Designing a minibinder against a phage tail assembly protein from unclassified Calothrix

Target sequence: MLTTEFEFTLPRGLMDEERVIHRHGVMRLATAKDEIIVQKDRRTQDSPAYGTLVMFSQVILKLGNLSQITPEQLENLFSFDLSYLREFYDRINQQGNAQIPVICPSCNHKFRQELMLSGEL

Starting binder sequence: GPSKEQIQQINAQAILFFILRQFLREKYGPDFDEDEPITLEELQQFYDYAKQNYPDIMEELENQ

Co-folded model of the target and the binder:
């Protein structure tokens, strides 16, 4: 069973021109074609950050009730939501690391630990 | 099913990583080294920080 579309919820939400907040969306896996489209967009050369918005406009299939998802609309993302989308994108495309480096102060043992919702170990 | 649990984990981690970066930036400054290990005590401080500074987001995550 291969899942290629992933539901997400923006922590704050994207505000549209009518001041409506859109939080719930669907992102699909990226393809080589998506990467080519991003590289060909002239705005990517002047701003790598804009390339990220072009990529998201390609792979986000739904975001609230928006009729169309464009890089220009995504310019209005709050920085928290942009960071959230970067991590979400990396995780579903298996390009990110969900682990952080930790050190035990008593013995100086270093290990990696997955971030979990609960703080208890 | 299993994909719902994976999606929920991905969602939580995406949020937790952002908050962790904010915590480390406040503690060590904007040029902190993401590859530098943190202590178990600092990890606990991070979770306390998250609950204190992002209580609505953390509550929403716990209720999903």
């Amino acid at each position: 069973m291969l899942t290629t579309e992933f539901e997400f919820t923006l922590p704050r939400g994207l505000m549209d021109e009518e001041r409506v907040i859109h939080r719930h969306g669907v992102m699909r896996l990226a393809t080589a074609k998506d990467e080519i489209i991003v590289q060909k967009d002239r705005r990517t050369q002047d701003s790598p950050a804009y390339g990220t918005l072009v990529m998201f406009s390609q792979v986000i299939l739904k975001l609230g009730n928006l009729s169309q998802i464009t890089p220009e609309q995504l310019e209005n993302l709050f920085s928290f939501d942009l960071s959230y989308l970067r991590e979400f994108y990396d995780r579903i495309n298996q390009q990110g690391n969900a682990q952080i480096p930790v050190i035990c102060p008593s013995c100086n043992h270093k290990f990696r630990q997955e971030l979990m919702l609960s703080g208890e170990l | 099913g299993p994909s719902k649990e994976q999606i929920q984990q991905i969602n939580a981690q995406a949020i937790l990583f952002f908050i962790l970066r904010q915590f480390l930036r406040e503690k060590y400054g904007p040029d902190f080294d993401e590859d530098e290990p943190i202590t178990l005590e600092e990890l606990q401080q991070f979770y306390d920080y998250a609950k204190q500074n992002y209580p609505d987001i953390m509550e929403e995550l716990e209720n999903q």

All structures and outcomes described here were computed predictions, and none was measured.

1. The starting binder served as the first parent and received four replacements: F17I, L40V, Y54Q and E60M. F17 had lain against target E87, A98, I100 and L115, L40 against target V102 and Y54 against target F80, while E60 had formed a salt bridge with target R23. Predicted binding was weaker, and the parent was kept. The mutant could not be placed reliably on the target, and no single replacement could be blamed.

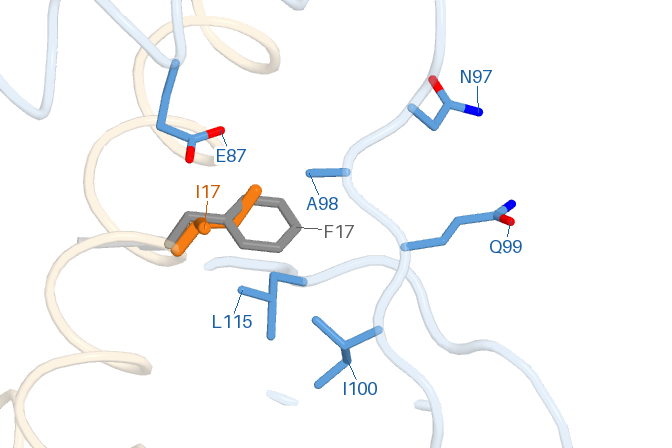
F17I near target E87, A98, I100 and L115, with the old side chain gray, the new one orange and target residues blue. Throughout, dashed lines are the polar contacts of just the one model drawn; the text counts only contacts that most of the models share.

2. E62A shortened a glutamate in the binder's third helix that had rested on target L117. Predicted affinity hardly moved, so E62 stayed. The alanine only grazed L117, which suggested that this contact contributed little.

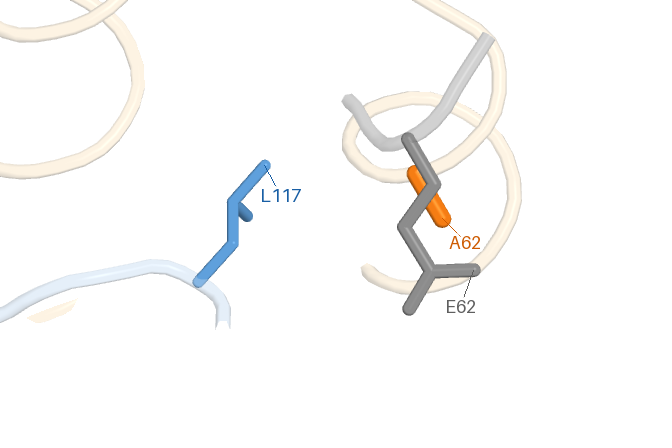
E62A beside target L117.

3. Y54L replaced a binder loop tyrosine that had leaned on target F80. The mutant was expected to be a weaker binder and was set aside. Its bound arrangement was uncertain, but leucine may have been a poor substitute for contact between two aromatic rings.

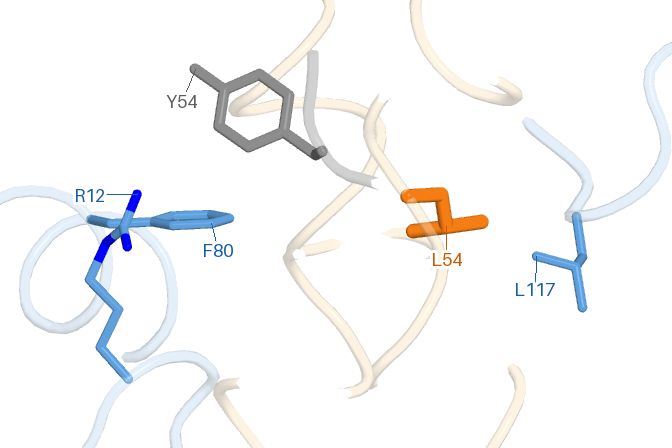
Y54L laid onto the parent's pose, with target R12, F80 and L117.

4. I15V, R21K, E36K and Y47G were made together. In the parent, I15 had touched target P11, F80 and Y84, R21 had paired with target E87, and E36 had brushed target P101. Y47 had contacted target M116 and G119, hydrogen bonding to the M116 backbone. The set was predicted to destabilize the complex and was dropped. K21 kept the salt bridge and K36 remained marginal, but V15 lost P11 and G47 made no lasting contact. Reduced nonpolar packing was a plausible cause, although other contacts also shifted.

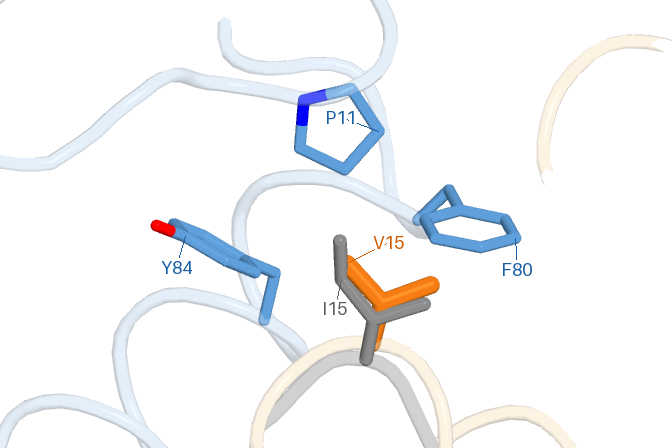
I15V among target P11, F80 and Y84.

5. This mutant combined L20Q, E36L, I38L and I57L. L20 had touched target I100, E36 had skimmed target P101, and I57 had met target F80. The I38 backbone had hydrogen bonded to the backbone of target P101 and I103. Predicted affinity fell sharply, leaving the parent in place. No dependable complex emerged; a polar glutamine at a nonpolar contact may have been costly, but its effect was not isolated.

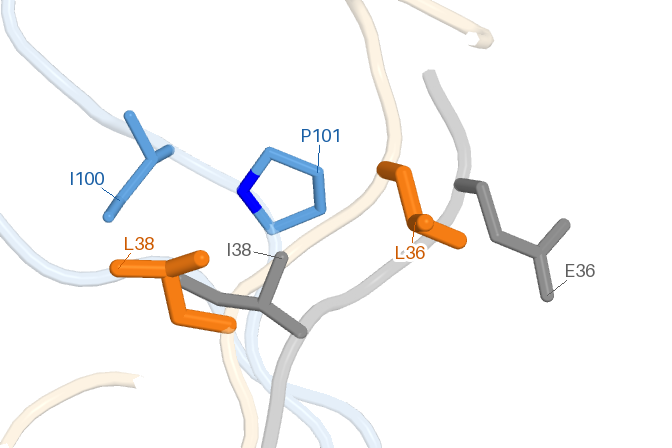
I38L and E36L laid onto the parent's pose, near target I100 and P101.

6. Y47F removed the hydroxyl from a tyrosine in the binder's second helix, which had touched target M116 and G119 and hydrogen bonded to the M116 backbone. By the model, the mutant was about as likely to bind, and it was not adopted. F47 made only glancing contact with target L115, M116 and L117, and binder Q13 lost its hydrogen bond to target R91. Neither hydrogen bond appeared essential.

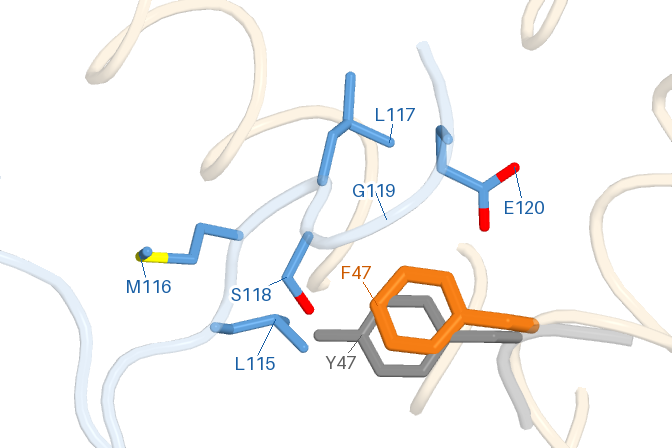
Y47F alongside the target loop from L115 to E120.

7. Q9R changed a glutamine in the binder's first helix that had hydrogen bonded to target E114. Predicted affinity rose, and this mutant became the parent. R9 formed a salt bridge with E114, while binder Q13 lost hydrogen bonds to target R91 and the L115 backbone. Pairing opposite charges may have helped in this parent, though that did not make the bridge a requirement.

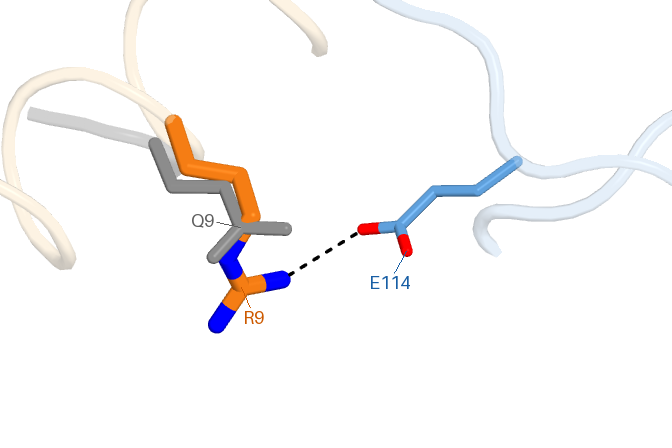
Q9R next to target E114.

8. A14V enlarged a first-helix alanine that had sat against target Y84 and E87. The mutant was much less likely to bind, by the model, and was discarded. No trustworthy pose was found. The likely explanation was crowding, since valine adds two methyl groups where the helix lay close to the target.

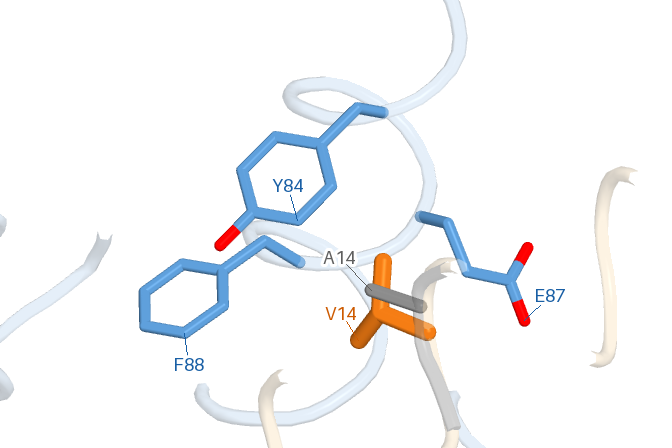
A14V with target Y84, E87 and F88.

9. Q13I, D35W, L40V and L61Y were introduced at once. Q13 had touched and hydrogen bonded to target E114, D35 had grazed target P101, L40 had met target V102, and L61 had rested on target L117. Predicted binding was far weaker, and none was retained. With the mutant's position unresolved, the contacts could not explain the loss.

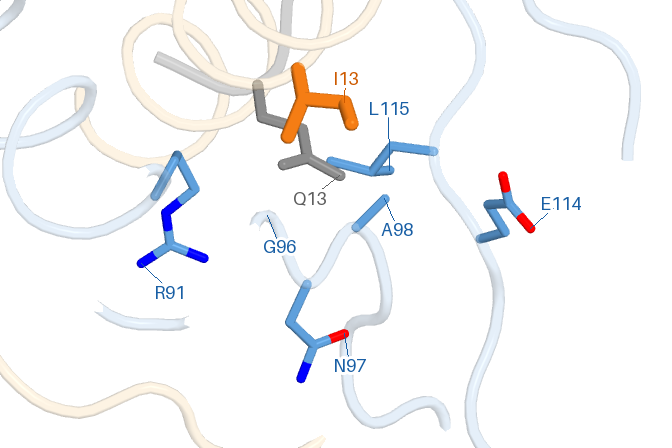
Q13I near target R91, A98, E114 and L115.

10. I10A, Q13E, L16F and F17R all lay in the binder's first helix. I10 had contacted target F88 and R91, and Q13 had hydrogen bonded to target E114. L16 had lain along target L115, M116 and L117, and F17 against target E87, A98, I100 and L115. The combination was predicted to destabilize the complex greatly and was rejected. It gave no reliable structure. Possible causes included a charge among the largely nonpolar neighbors of position 17 and repulsion between binder E13 and target E114.

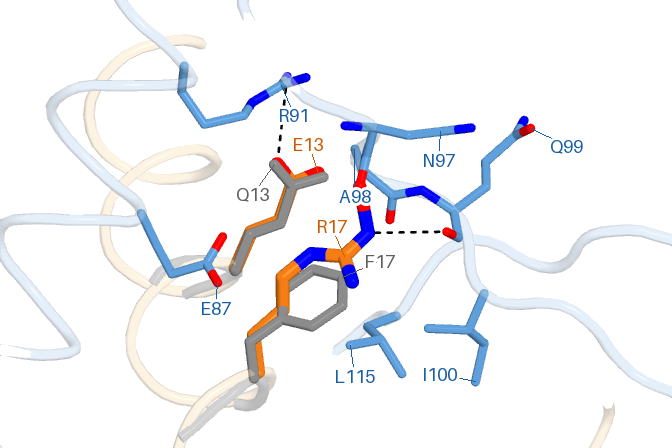
F17R and Q13E with target E87, R91, A98, I100 and L115.

11. P37K replaced a binder loop proline nestled against target P101, V102, I103 and K110. Predicted affinity fell, so the proline stayed. The lysine lost contact with V102 and brought its positive charge near K110. Repulsion probably contributed, perhaps along with a more flexible loop.

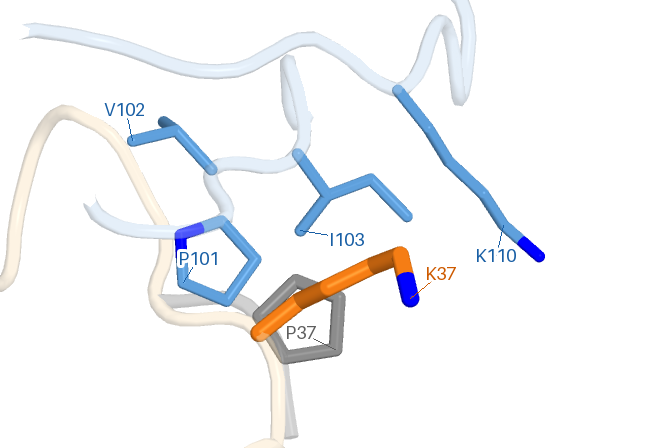
P37K beside target P101, V102, I103 and K110.

12. R21Y exchanged the first-helix arginine that had formed a salt bridge with target E87. A much weaker binder was expected, and the parent stood. The tyrosine scarcely reached E87, and binder L20 lost contact with target I100. The site seemed to favor a positive charge, consistent with lysine having preserved the bridge in mutant 4.

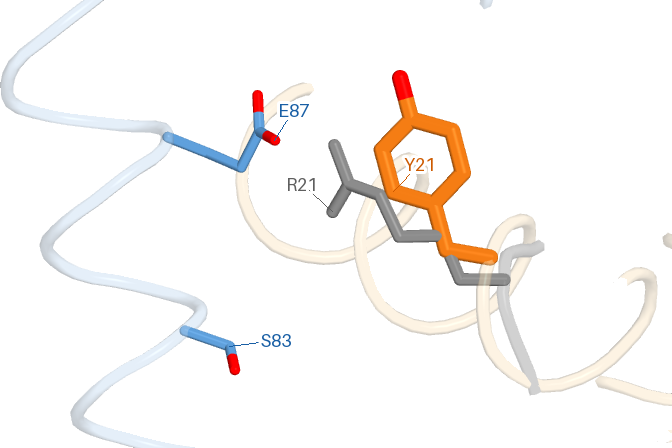
R21Y near target S83 and E87.

13. I19S put serine in place of a first-helix isoleucine that had pressed on target F80. Predicted binding became far weaker, and I19 was kept. The model could not settle on a bound arrangement. A small polar side chain presumably failed to cover the F80 ring as isoleucine had.

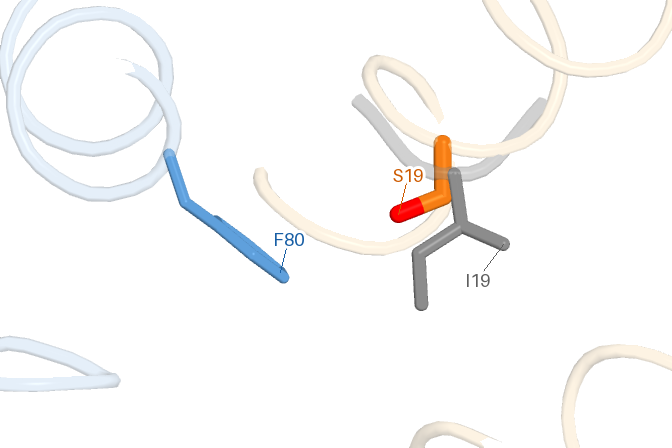
I19S laid onto the parent's pose, beside target F80.

14. F18V reduced the neighboring binder residue, whose ring had touched target F80 and S83. Predicted affinity rose greatly, and F18V joined Q9R in the parent. Valine kept both contacts and added target Y84. The compact side chain may have let the helix seat more snugly while keeping the contact nonpolar.

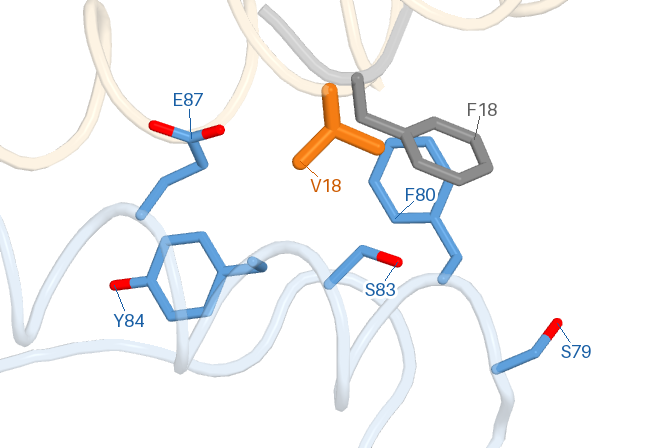
F18V with target F80, S83 and Y84.

15. L40P altered a second-helix leucine that had contacted target V102. Predicted binding was essentially unchanged, and the parent was retained. Proline still touched V102 and also reached target L121, while binder Q13 lost its hydrogen bond to target E114. Proline often disrupts helices, but was probably tolerated here because it sat near the helix's beginning.

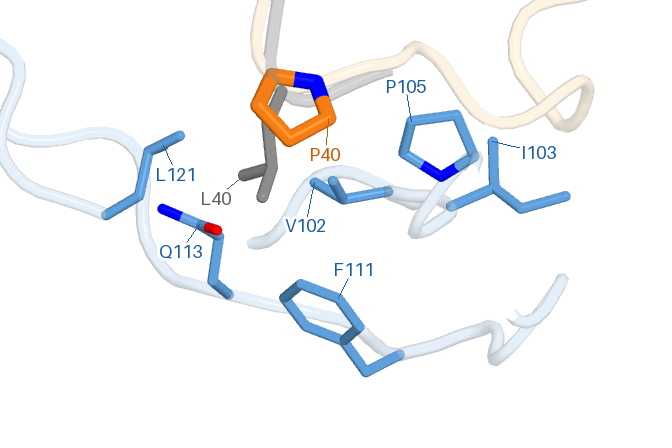
L40P near target V102, P105 and L121.

16. N11H, D35E and I38L were combined with L40P. N11 had hydrogen bonded to target Y84, D35 had brushed target P101, I38 had made backbone hydrogen bonds with target P101 and I103, and L40 had touched target V102. The set was predicted to stabilize the complex, and all four entered the parent. H11 kept the hydrogen bond and lay against target T9 and Y84, while E35 formed a salt bridge with target R112. L38 preserved the backbone pairing, and P40 met target P105. The added contacts of H11 and E35 were plausible contributors, but neither was tested alone.

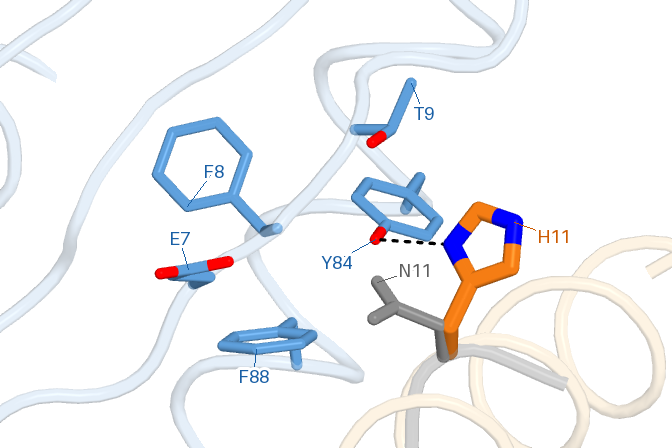
N11H among target T9, Y84 and F88.

17. R9F replaced the binder arginine paired with target E114. The mutant was expected to bind about as well as the parent, which kept R9. Phenylalanine only skimmed target R91 and E114, while binder Q13 traded its hydrogen bond to E114 for bonds to target R91 and the L115 backbone. That rearrangement may have offset the missing salt bridge.

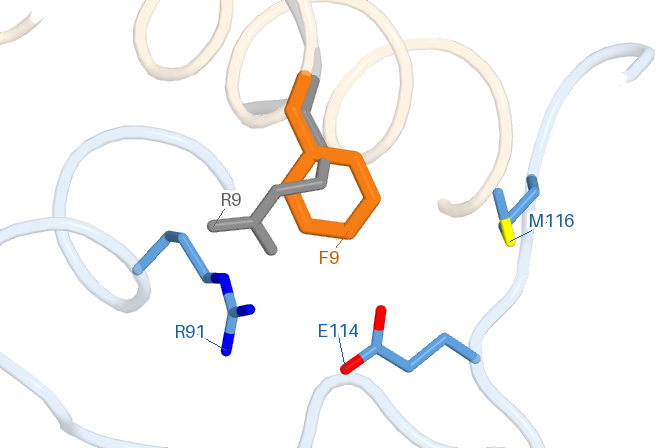
R9F near target R91, E114 and M116.

18. I10L changed the branching of a binder side chain that had contacted target F6, F88, R91 and I92. Predicted affinity stayed about level, and I10 remained. Leucine kept all of these but R91, suggesting that either isomer could cover this hydrophobic patch.

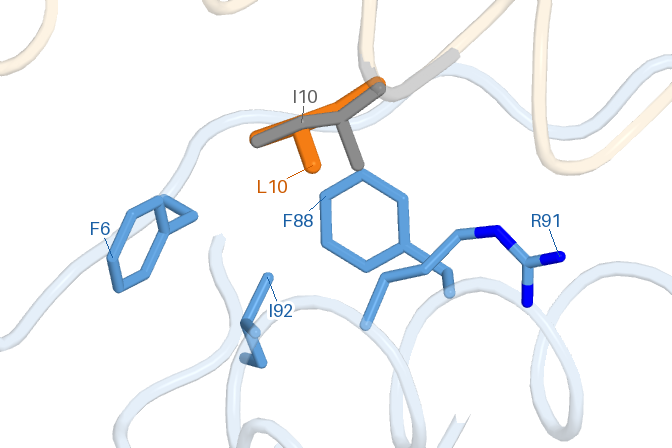
I10L against target F6, F88, R91 and I92.

19. P40W placed tryptophan where the binder's proline had rested on target P105. It was predicted to leave the complex about as stable and was not carried forward. Tryptophan also touched P105. Similar outcomes with leucine, proline and tryptophan implied a roomy site with little reward for bulk.

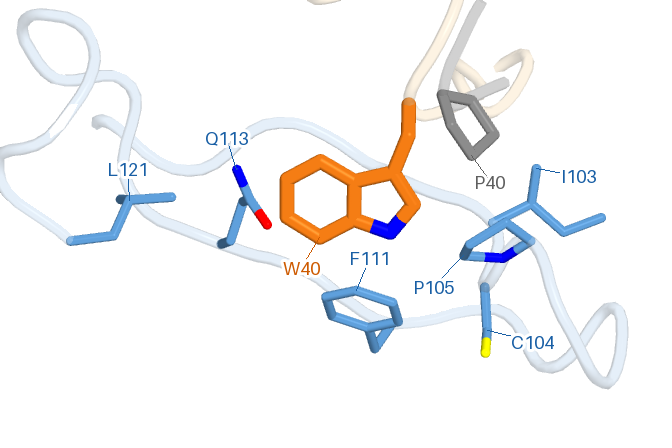
P40W beside target I103, P105 and F111.

The best design overall was mutant 16, which carried Q9R, N11H, F18V, D35E, I38L and L40P. Its interface was modelled with confidence, and its predicted binding was far stronger than that of the starting binder.

Final sequence: GPSKEQIQRIHAQAILFVILRQFLREKYGPDFDEEEPLTPEELQQFYDYAKQNYPDIMEELENQ

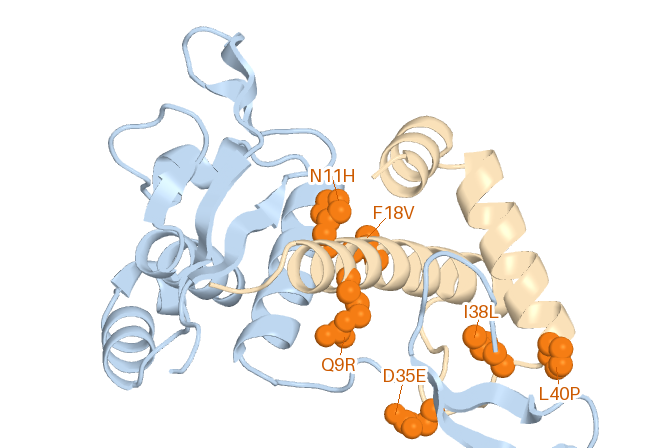
The whole final complex, with the target pale blue, the binder pale orange and side chains that differ from the start as orange spheres.

The predictions favored a binder whose first helix presented a closely fitted nonpolar face to target F80, Y84 and F88. This meant alanine at binder position 14, compact valine at 18, a hydrophobic side chain at 19, and isoleucine or leucine at 10, supported by aromatic Y54 on target F80. Binder L16 and F17 covered the region around target L115, although they were changed only in groups.

Among polar contacts, the predictions most clearly favored a positive residue at binder position 21, opposite target E87. Arginine at 9 improved on glutamine, though phenylalanine later matched it, and binder H11 and E35 were favored only as part of a set. The binder loop did better with proline at 37, next to the backbone pairing of residue 38 with target P101 and I103, while binder positions 40, 47 and 62 tolerated their single replacements. The changes to avoid, by the model, were added bulk at 14, a small polar residue at 19, loss of the charge at 21, lysine at 37 near target K110, and loss of the ring at 54.